The starting design is an antibody Fv set against a toxin from Nocardia. Its heavy CDR-H2 lies across the target's strands, CDR-H3 meets a charged loop, and light CDR-L3 rests near the target's N-terminus.

Target sequence: MGYHFRDDVAEDEFLHDVTKAEALQALAYPRRWPLRIESKVDARVLQVFSRTSEGRAVALVVIQIDHWDWLIFAARPLEVDENAEYTVWEAQQ

Starting design: VH: QITLKESGPTLVKPTQTLTLTCTFSGFSSGTSDLGASWIRQPPGKALEWLASIIGGYFKIYNPSLKSRLTVTKDTSKNQVVLTMTNMDPVDTATYYCARSLNLALVYWGQGTLVTVSS VL: DIQMTQSPSSLSTSVGDRVTITCRASQDIYKLLAWYQQKPGKAPKLLIYDASNLQSGVASRFSGSGSGTDFTFTISSLQPEDVATYFCQQFYSLSKTFGQGTKLEIK

Co-folded model of the target and the binder:
């Protein structure tokens, strides 16, 4: 499974206050929470709530570009309401 | 069945701010994400993507227009709002809202023609 | 920005003919390309997603192929109701650029 960063825009245009290293850490985090945001039955576009190695809560949008490969479309810190939801979900894992 | 409808003024004077509203209907209970894209089409010309909201809080703007655009959502009204400042006659176009399914724009509003003239 | 160059810009042909329209992307967009049909006064309608996948409810005479930078849209046997403008769109980048369109007419 491979993750690819987009190369058509500067990093700060799609990674909002999240570094490439932080995005990769978050995708490797064991208690990452993949969420279907465009279809509850199709998983080609996912929002992932997760944490960096420093414990920082982030959201990523990832897009499947073929069977094994995903595009990291965007990333940002979690909002307060999102972090509350993720903390509850994570505690149950 | 999800449907989308654009609403707002059809005539705007140069320098004014355009505000367009996309109203969603047909949502099932428990769907909270009001993701949408705004696209415009000048008469006889290509479609141009303006802005999107995805994943609840990701706001993405066409880089060439970013300083003029703001997109917001109001979940209580099932609405996504586009604001575009400093309108000019070259901004005359039909404005569409649309919603993606697996990235492709599947649900489109009927569009609203906005004319910018004095 | 990723530029989409669509050709031809217009095409006039006969009912029953095979129609081919192409799009070229200025960089690799993998398979992240859609084709839309737009009839006068109407919103675009999605026909093909992911370069080659037929959208639900779309007639089987429509097809798409390609990956990377070169993409082809085909109507196997033109019908009178296919008179429209056809657009490709890439959705790899944030800008989600459209091709300039191909106007299809019947002789």

Numbering is sequential along each chain. Heavy Phe58 sits on a largely hydrophobic strand surface, while heavy Tyr57 lies against target Arg76 and nearby acidic residues. Heavy Asn102 hydrogen-bonds to target Glu38, Asp42 and Arg44, and light Tyr92 to target Arg6 and Asp7. All structures and outcomes here are computed, so experiments could show something different.

Problem: Is light p.Asp50Gln tolerated without loss of affinity?

Solution: No, predicted affinity falls. In CDR-L2, Asp50 forms a salt bridge with target Arg44, which neutral glutamine only grazes. The missing charge is a likely cause, though heavy Gly55 also loses its backbone hydrogen bond to target Gln47. Aspartate stays.

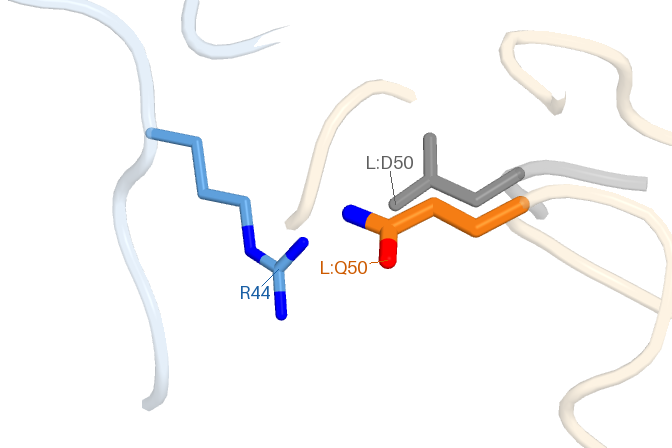
Light p.Asp50Gln beside target Arg44, with the old side chain gray, the new one orange and the target blue. Only one of the repeated predictions is pictured each time, with dashes for its possible hydrogen bonds; the text counts only contacts that most of the models share.

Problem: Does light p.Leu94Tyr damage the interface?

Solution: No, binding is predicted to hold about level. In CDR-L3, Leu94 rests against target Arg6 and Phe73, and tyrosine reaches Phe14 as well. Losses elsewhere, including the salt bridge from heavy Lys66 to target Glu13, may offset the added packing. Leucine is retained.

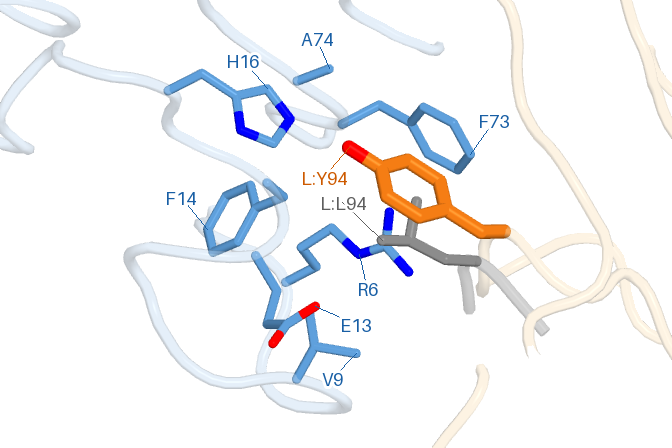
Light p.Leu94Tyr among target residues including Arg6, Phe14 and Phe73.

Problem: Is binding preserved, improved or reduced following heavy p.Ile60Phe?

Solution: Greatly improved, in the prediction. In CDR-H2, Ile60 contacts target Phe73, while phenylalanine covers Ala74 too, and nearby heavy Phe58 gains contact with target Gln47. The broader ring probably fits this hydrophobic strand better. This variant becomes the best design so far.

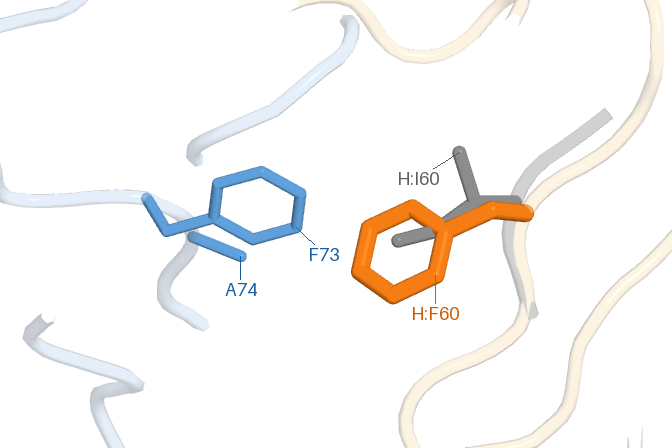
Heavy p.Ile60Phe with target Phe73 and Ala74.

Problem: Can the design take light p.Phe91Tyr without losing affinity?

Solution: Yes, computed affinity is about the same. This CDR-L3 ring only brushes the target, at Phe73 before and Ile63 after, so the added hydroxyl may have little to do. Some CDR-H3 backbone hydrogen bonds move from target Glu38 to Asp42. The change is not kept.

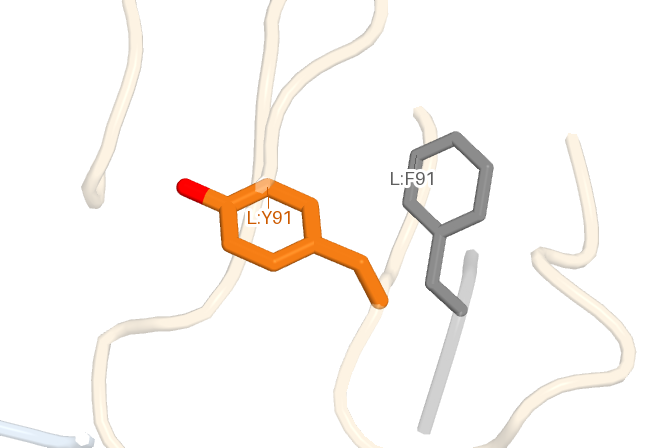
Light p.Phe91Tyr, with no target residue close enough to draw.

Problem: Would heavy p.Tyr57Gly harm the interface?

Solution: Yes, predicted binding suffers badly. Tyr57 lies against target Arg76, Glu79, Asp81 and Glu82, and hydrogen-bonds to Asp81. Glycine keeps only a faint contact with Arg76, which suggests that the side chain is an important anchor. Tyrosine stays.

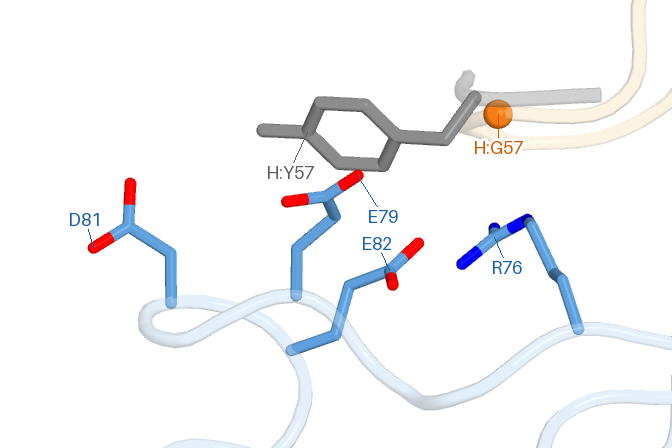
Heavy p.Tyr57Gly with target Arg76, Glu79, Asp81 and Glu82.

Problem: Does heavy p.Phe58Gln preserve, improve or reduce binding?

Solution: It sharply reduces modelled binding. Phe58 spans target Gln47, Ala59 to Val61, and Ala74 to Arg76. Glutamine retains only Ala74 and Arg76, probably because a flexible polar side chain cannot cover this surface as a ring does. The variant is dropped.

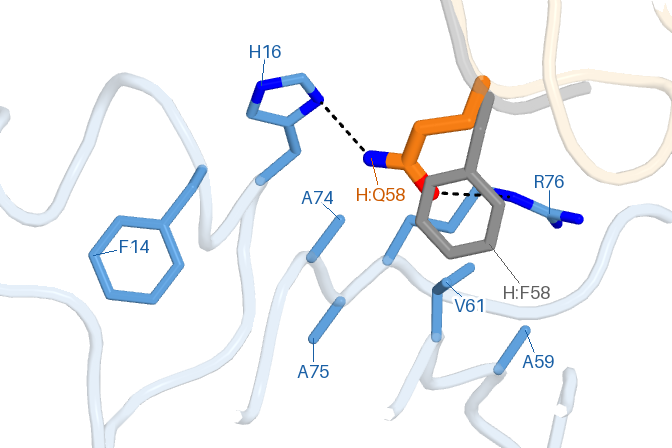
Heavy p.Phe58Gln against target residues including Ala59, Val61, Ala74 and Arg76.

Problem: Is heavy p.Ser100Lys tolerated with affinity intact?

Solution: No, a large loss is predicted. In CDR-H3, Ser100 hydrogen-bonds to target Glu38. Lysine might seem a natural partner for that acid, but the variant cannot be placed reliably on the target. Its length may be the trouble, though there are no dependable contacts to confirm that. Serine stays.

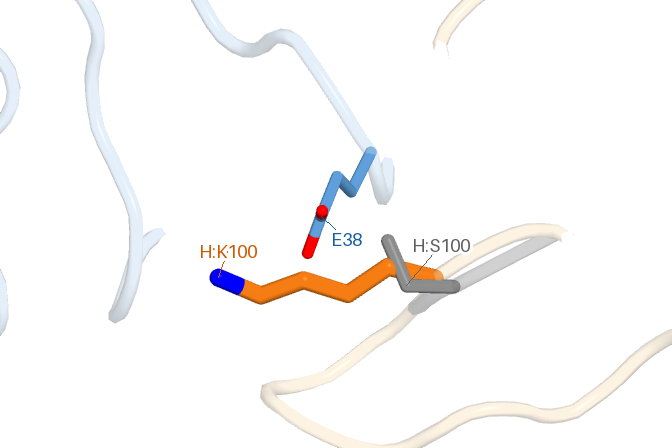
Heavy p.Ser100Lys near target Glu38, with the variant laid onto the earlier design's pose.

Problem: Can you tell whether heavy p.Tyr57Trp damages the interface?

Solution: It does, and binding is expected to be much weaker. Tryptophan still meets target Arg76 and Glu79 but loses Asp81 and Glu82, including the hydrogen bond. An aromatic ring alone seems insufficient here, and the change is discarded.

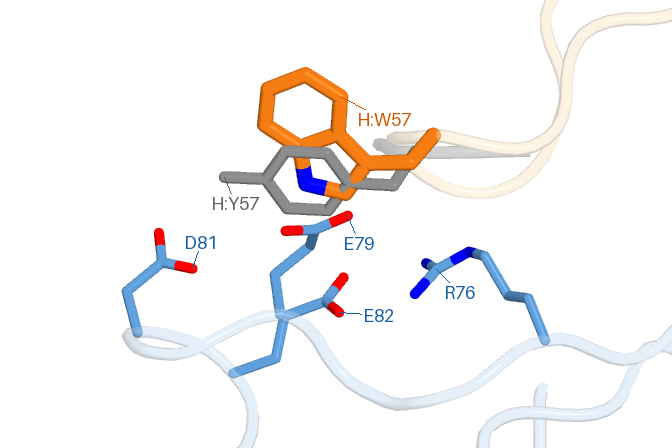
Heavy p.Tyr57Trp beside target Arg76, Glu79, Asp81 and Glu82.

Problem: Following heavy p.Phe58Tyr, is binding preserved, improved or reduced?

Solution: Reduced, according to the prediction. Tyrosine gains hydrogen bonds to target Gln47 and Arg76 but gives up much of phenylalanine's strand packing. The binder shifts, and heavy Tyr57 loses target Arg76 and Asp81. Accommodating the hydroxyl appears to cost more than it returns, so phenylalanine remains.

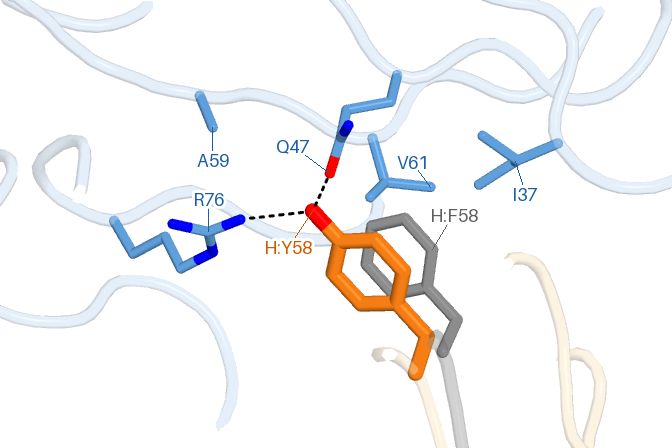
Heavy p.Phe58Tyr near target Ile37, Gln47, Val61 and Arg76, with the old binder laid onto the new pose.

Problem: Is heavy p.Ser100Val tolerated without loss of affinity?

Solution: Yes, predicted affinity is roughly unchanged. Valine gives up serine's hydrogen bond to target Glu38 and makes no lasting contact of its own. Heavy Asn102 and Leu103 also lose backbone bonds to that glutamate, but heavy Arg99 gains a salt bridge to it, which may compensate. Serine is kept.

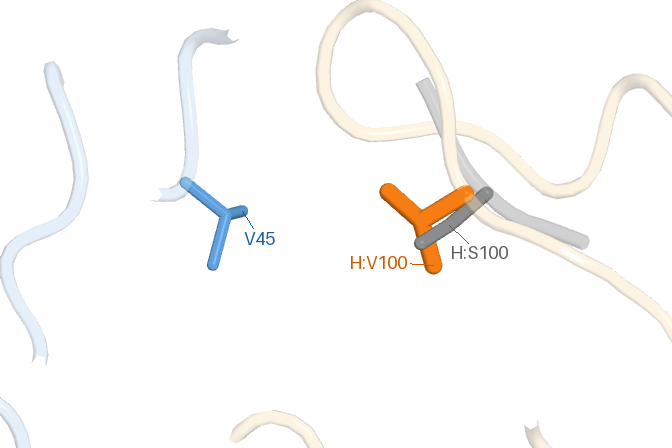
Heavy p.Ser100Val with target Val45, the old binder laid onto the new pose.

Problem: Does heavy p.Leu101Glu harm the interface?

Solution: No, it is predicted to benefit binding. In CDR-H3, Leu101 leans on target Glu38, while glutamate hardly reaches it. The contacts do not explain the gain, though a polar side chain may be more comfortable than leucine beside this charged loop. The change joins heavy Phe60 in the best design so far.

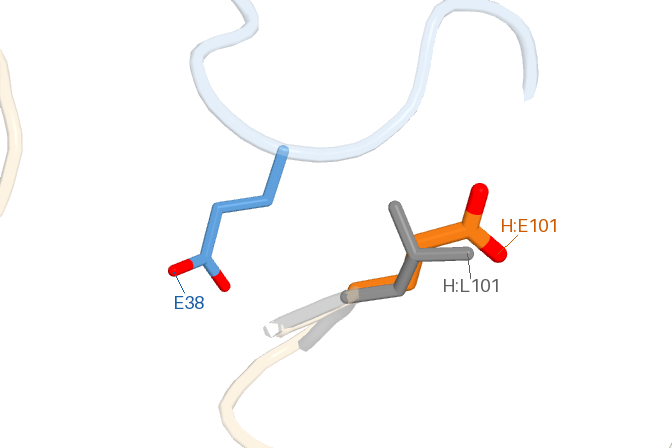
Heavy p.Leu101Glu beside target Glu38.

Problem: With heavy Glu101 in place, does heavy p.Tyr57Gly preserve, improve or reduce binding?

Solution: It reduces predicted binding. Glycine again gives up the contacts with target Glu79, Asp81 and Glu82 and only skims Arg76. The backbone hydrogen bond to target Gln47 passes from heavy Gly55 to Gly56. The tyrosine still seems to matter, and it stays.

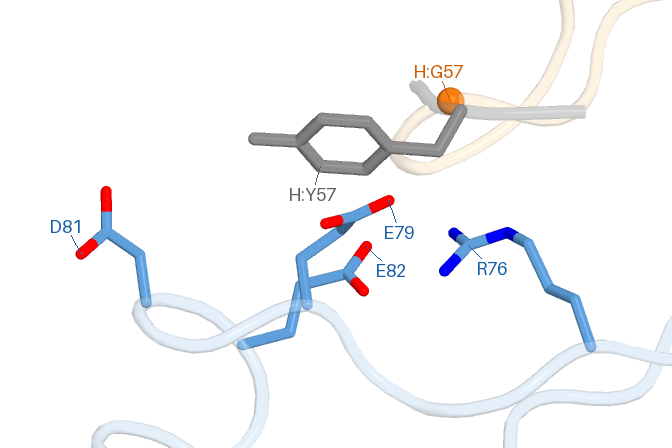
Heavy p.Tyr57Gly facing target Arg76, Glu79, Asp81 and Glu82.

Problem: Can heavy p.Tyr57Ala be made without a cost in affinity?

Solution: No, computed affinity drops. Alanine makes only glancing contact with target Arg76, Glu79 and Glu82, and the hydrogen bond to Asp81 is gone. A methyl group is probably too short to stand in for the ring. The variant is set aside.

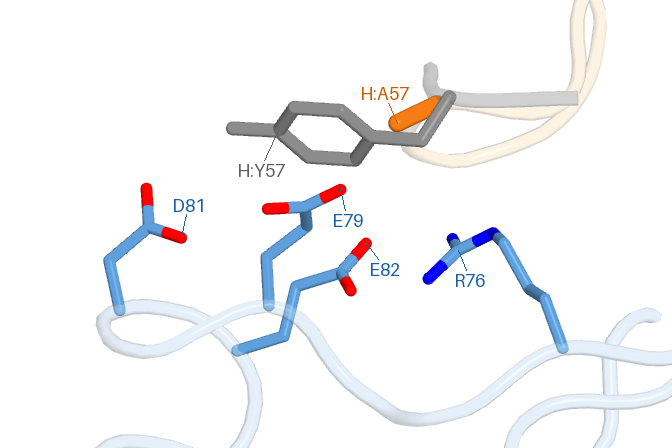
Heavy p.Tyr57Ala with target Arg76, Glu79, Asp81 and Glu82.

Problem: Would heavy p.Tyr57Arg damage the interface?

Solution: Yes, modelled binding suffers. Arginine forms salt bridges with target Glu79, Asp81 and Glu82, but loses tyrosine's packing against Arg76. Hydrogen bonds from heavy Gly55, heavy Ser100 and light Tyr92 also disappear. Matching the acidic charge apparently cannot repay those losses, so tyrosine remains.

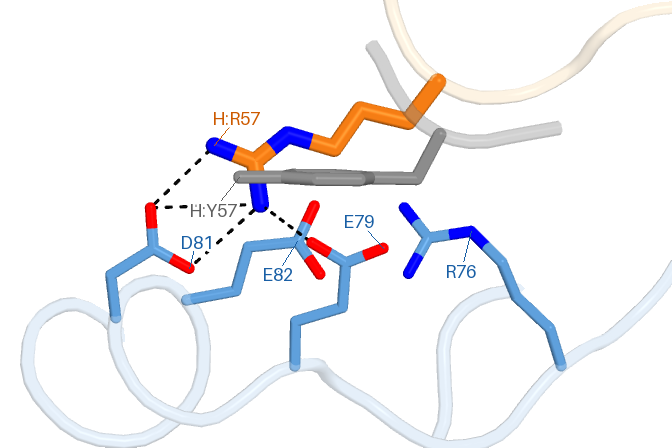
Heavy p.Tyr57Arg among target Arg76, Glu79, Asp81 and Glu82.

Problem: Is binding preserved, improved or reduced when light p.Leu94Tyr is added to the design carrying heavy Phe60 and Glu101?

Solution: Reduced, in the prediction. Leu94 now contacts target Arg6, Val9 and Phe73, whereas tyrosine meets Ile63 and Phe73. Light Tyr92 loses its backbone bond to target Arg6, and light Ser93 its contact with target Asp8. The same change was neutral in the starting design, so the larger ring's fit seems to depend on its surroundings. Leucine stays.

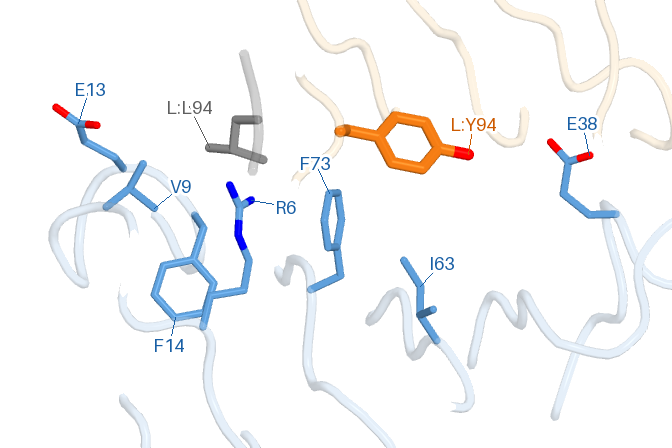
Light p.Leu94Tyr with target residues including Arg6, Val9, Ile63 and Phe73.

The best design overall carries heavy p.Ile60Phe and heavy p.Leu101Glu, and is predicted to bind far better than the start, with a confidently modelled interface.

Final design: VH: QITLKESGPTLVKPTQTLTLTCTFSGFSSGTSDLGASWIRQPPGKALEWLASIIGGYFKFYNPSLKSRLTVTKDTSKNQVVLTMTNMDPVDTATYYCARSENLALVYWGQGTLVTVSS VL: DIQMTQSPSSLSTSVGDRVTITCRASQDIYKLLAWYQQKPGKAPKLLIYDASNLQSGVASRFSGSGSGTDFTFTISSLQPEDVATYFCQQFYSLSKTFGQGTKLEIK

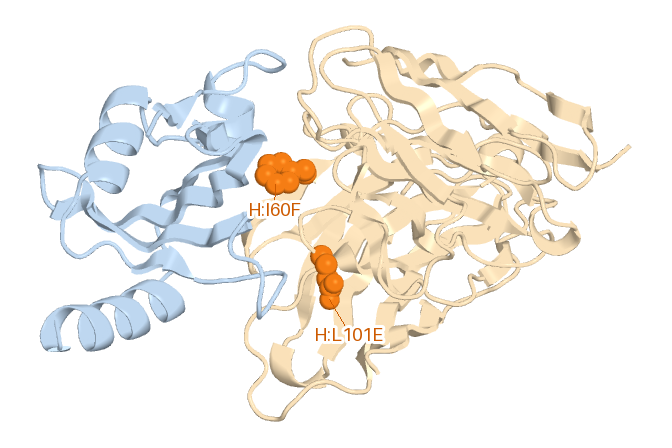
The whole final complex, with the target pale blue, the binder pale orange and the side chains from heavy p.Ile60Phe and p.Leu101Glu as orange spheres.

Against this target, the predictions favor an aromatic CDR-H2 with a particular ring at each site. Heavy Phe58 and Phe60 cover the hydrophobic strand surface, and glutamine or even tyrosine at 58 weakens predicted binding. Heavy Tyr57 combines packing against target Arg76 with a hydrogen bond to Asp81, and glycine, alanine, tryptophan and arginine all fall short of it.

In CDR-H3, the predictions favor glutamate over leucine at heavy 101 and a small residue, serine or valine, at heavy 100, where lysine is best avoided. On the light chain, they favor Asp50 opposite target Arg44 and leucine over tyrosine at 94 in the final design, while 91 accepts phenylalanine or tyrosine. Heavy Asn102, heavy Leu103 and light Tyr92 also supply hydrogen bonds and packing, though no variant tests them. At heavy 57 and 58, the predictions argue against trading broad ring packing for new salt bridges or hydrogen bonds.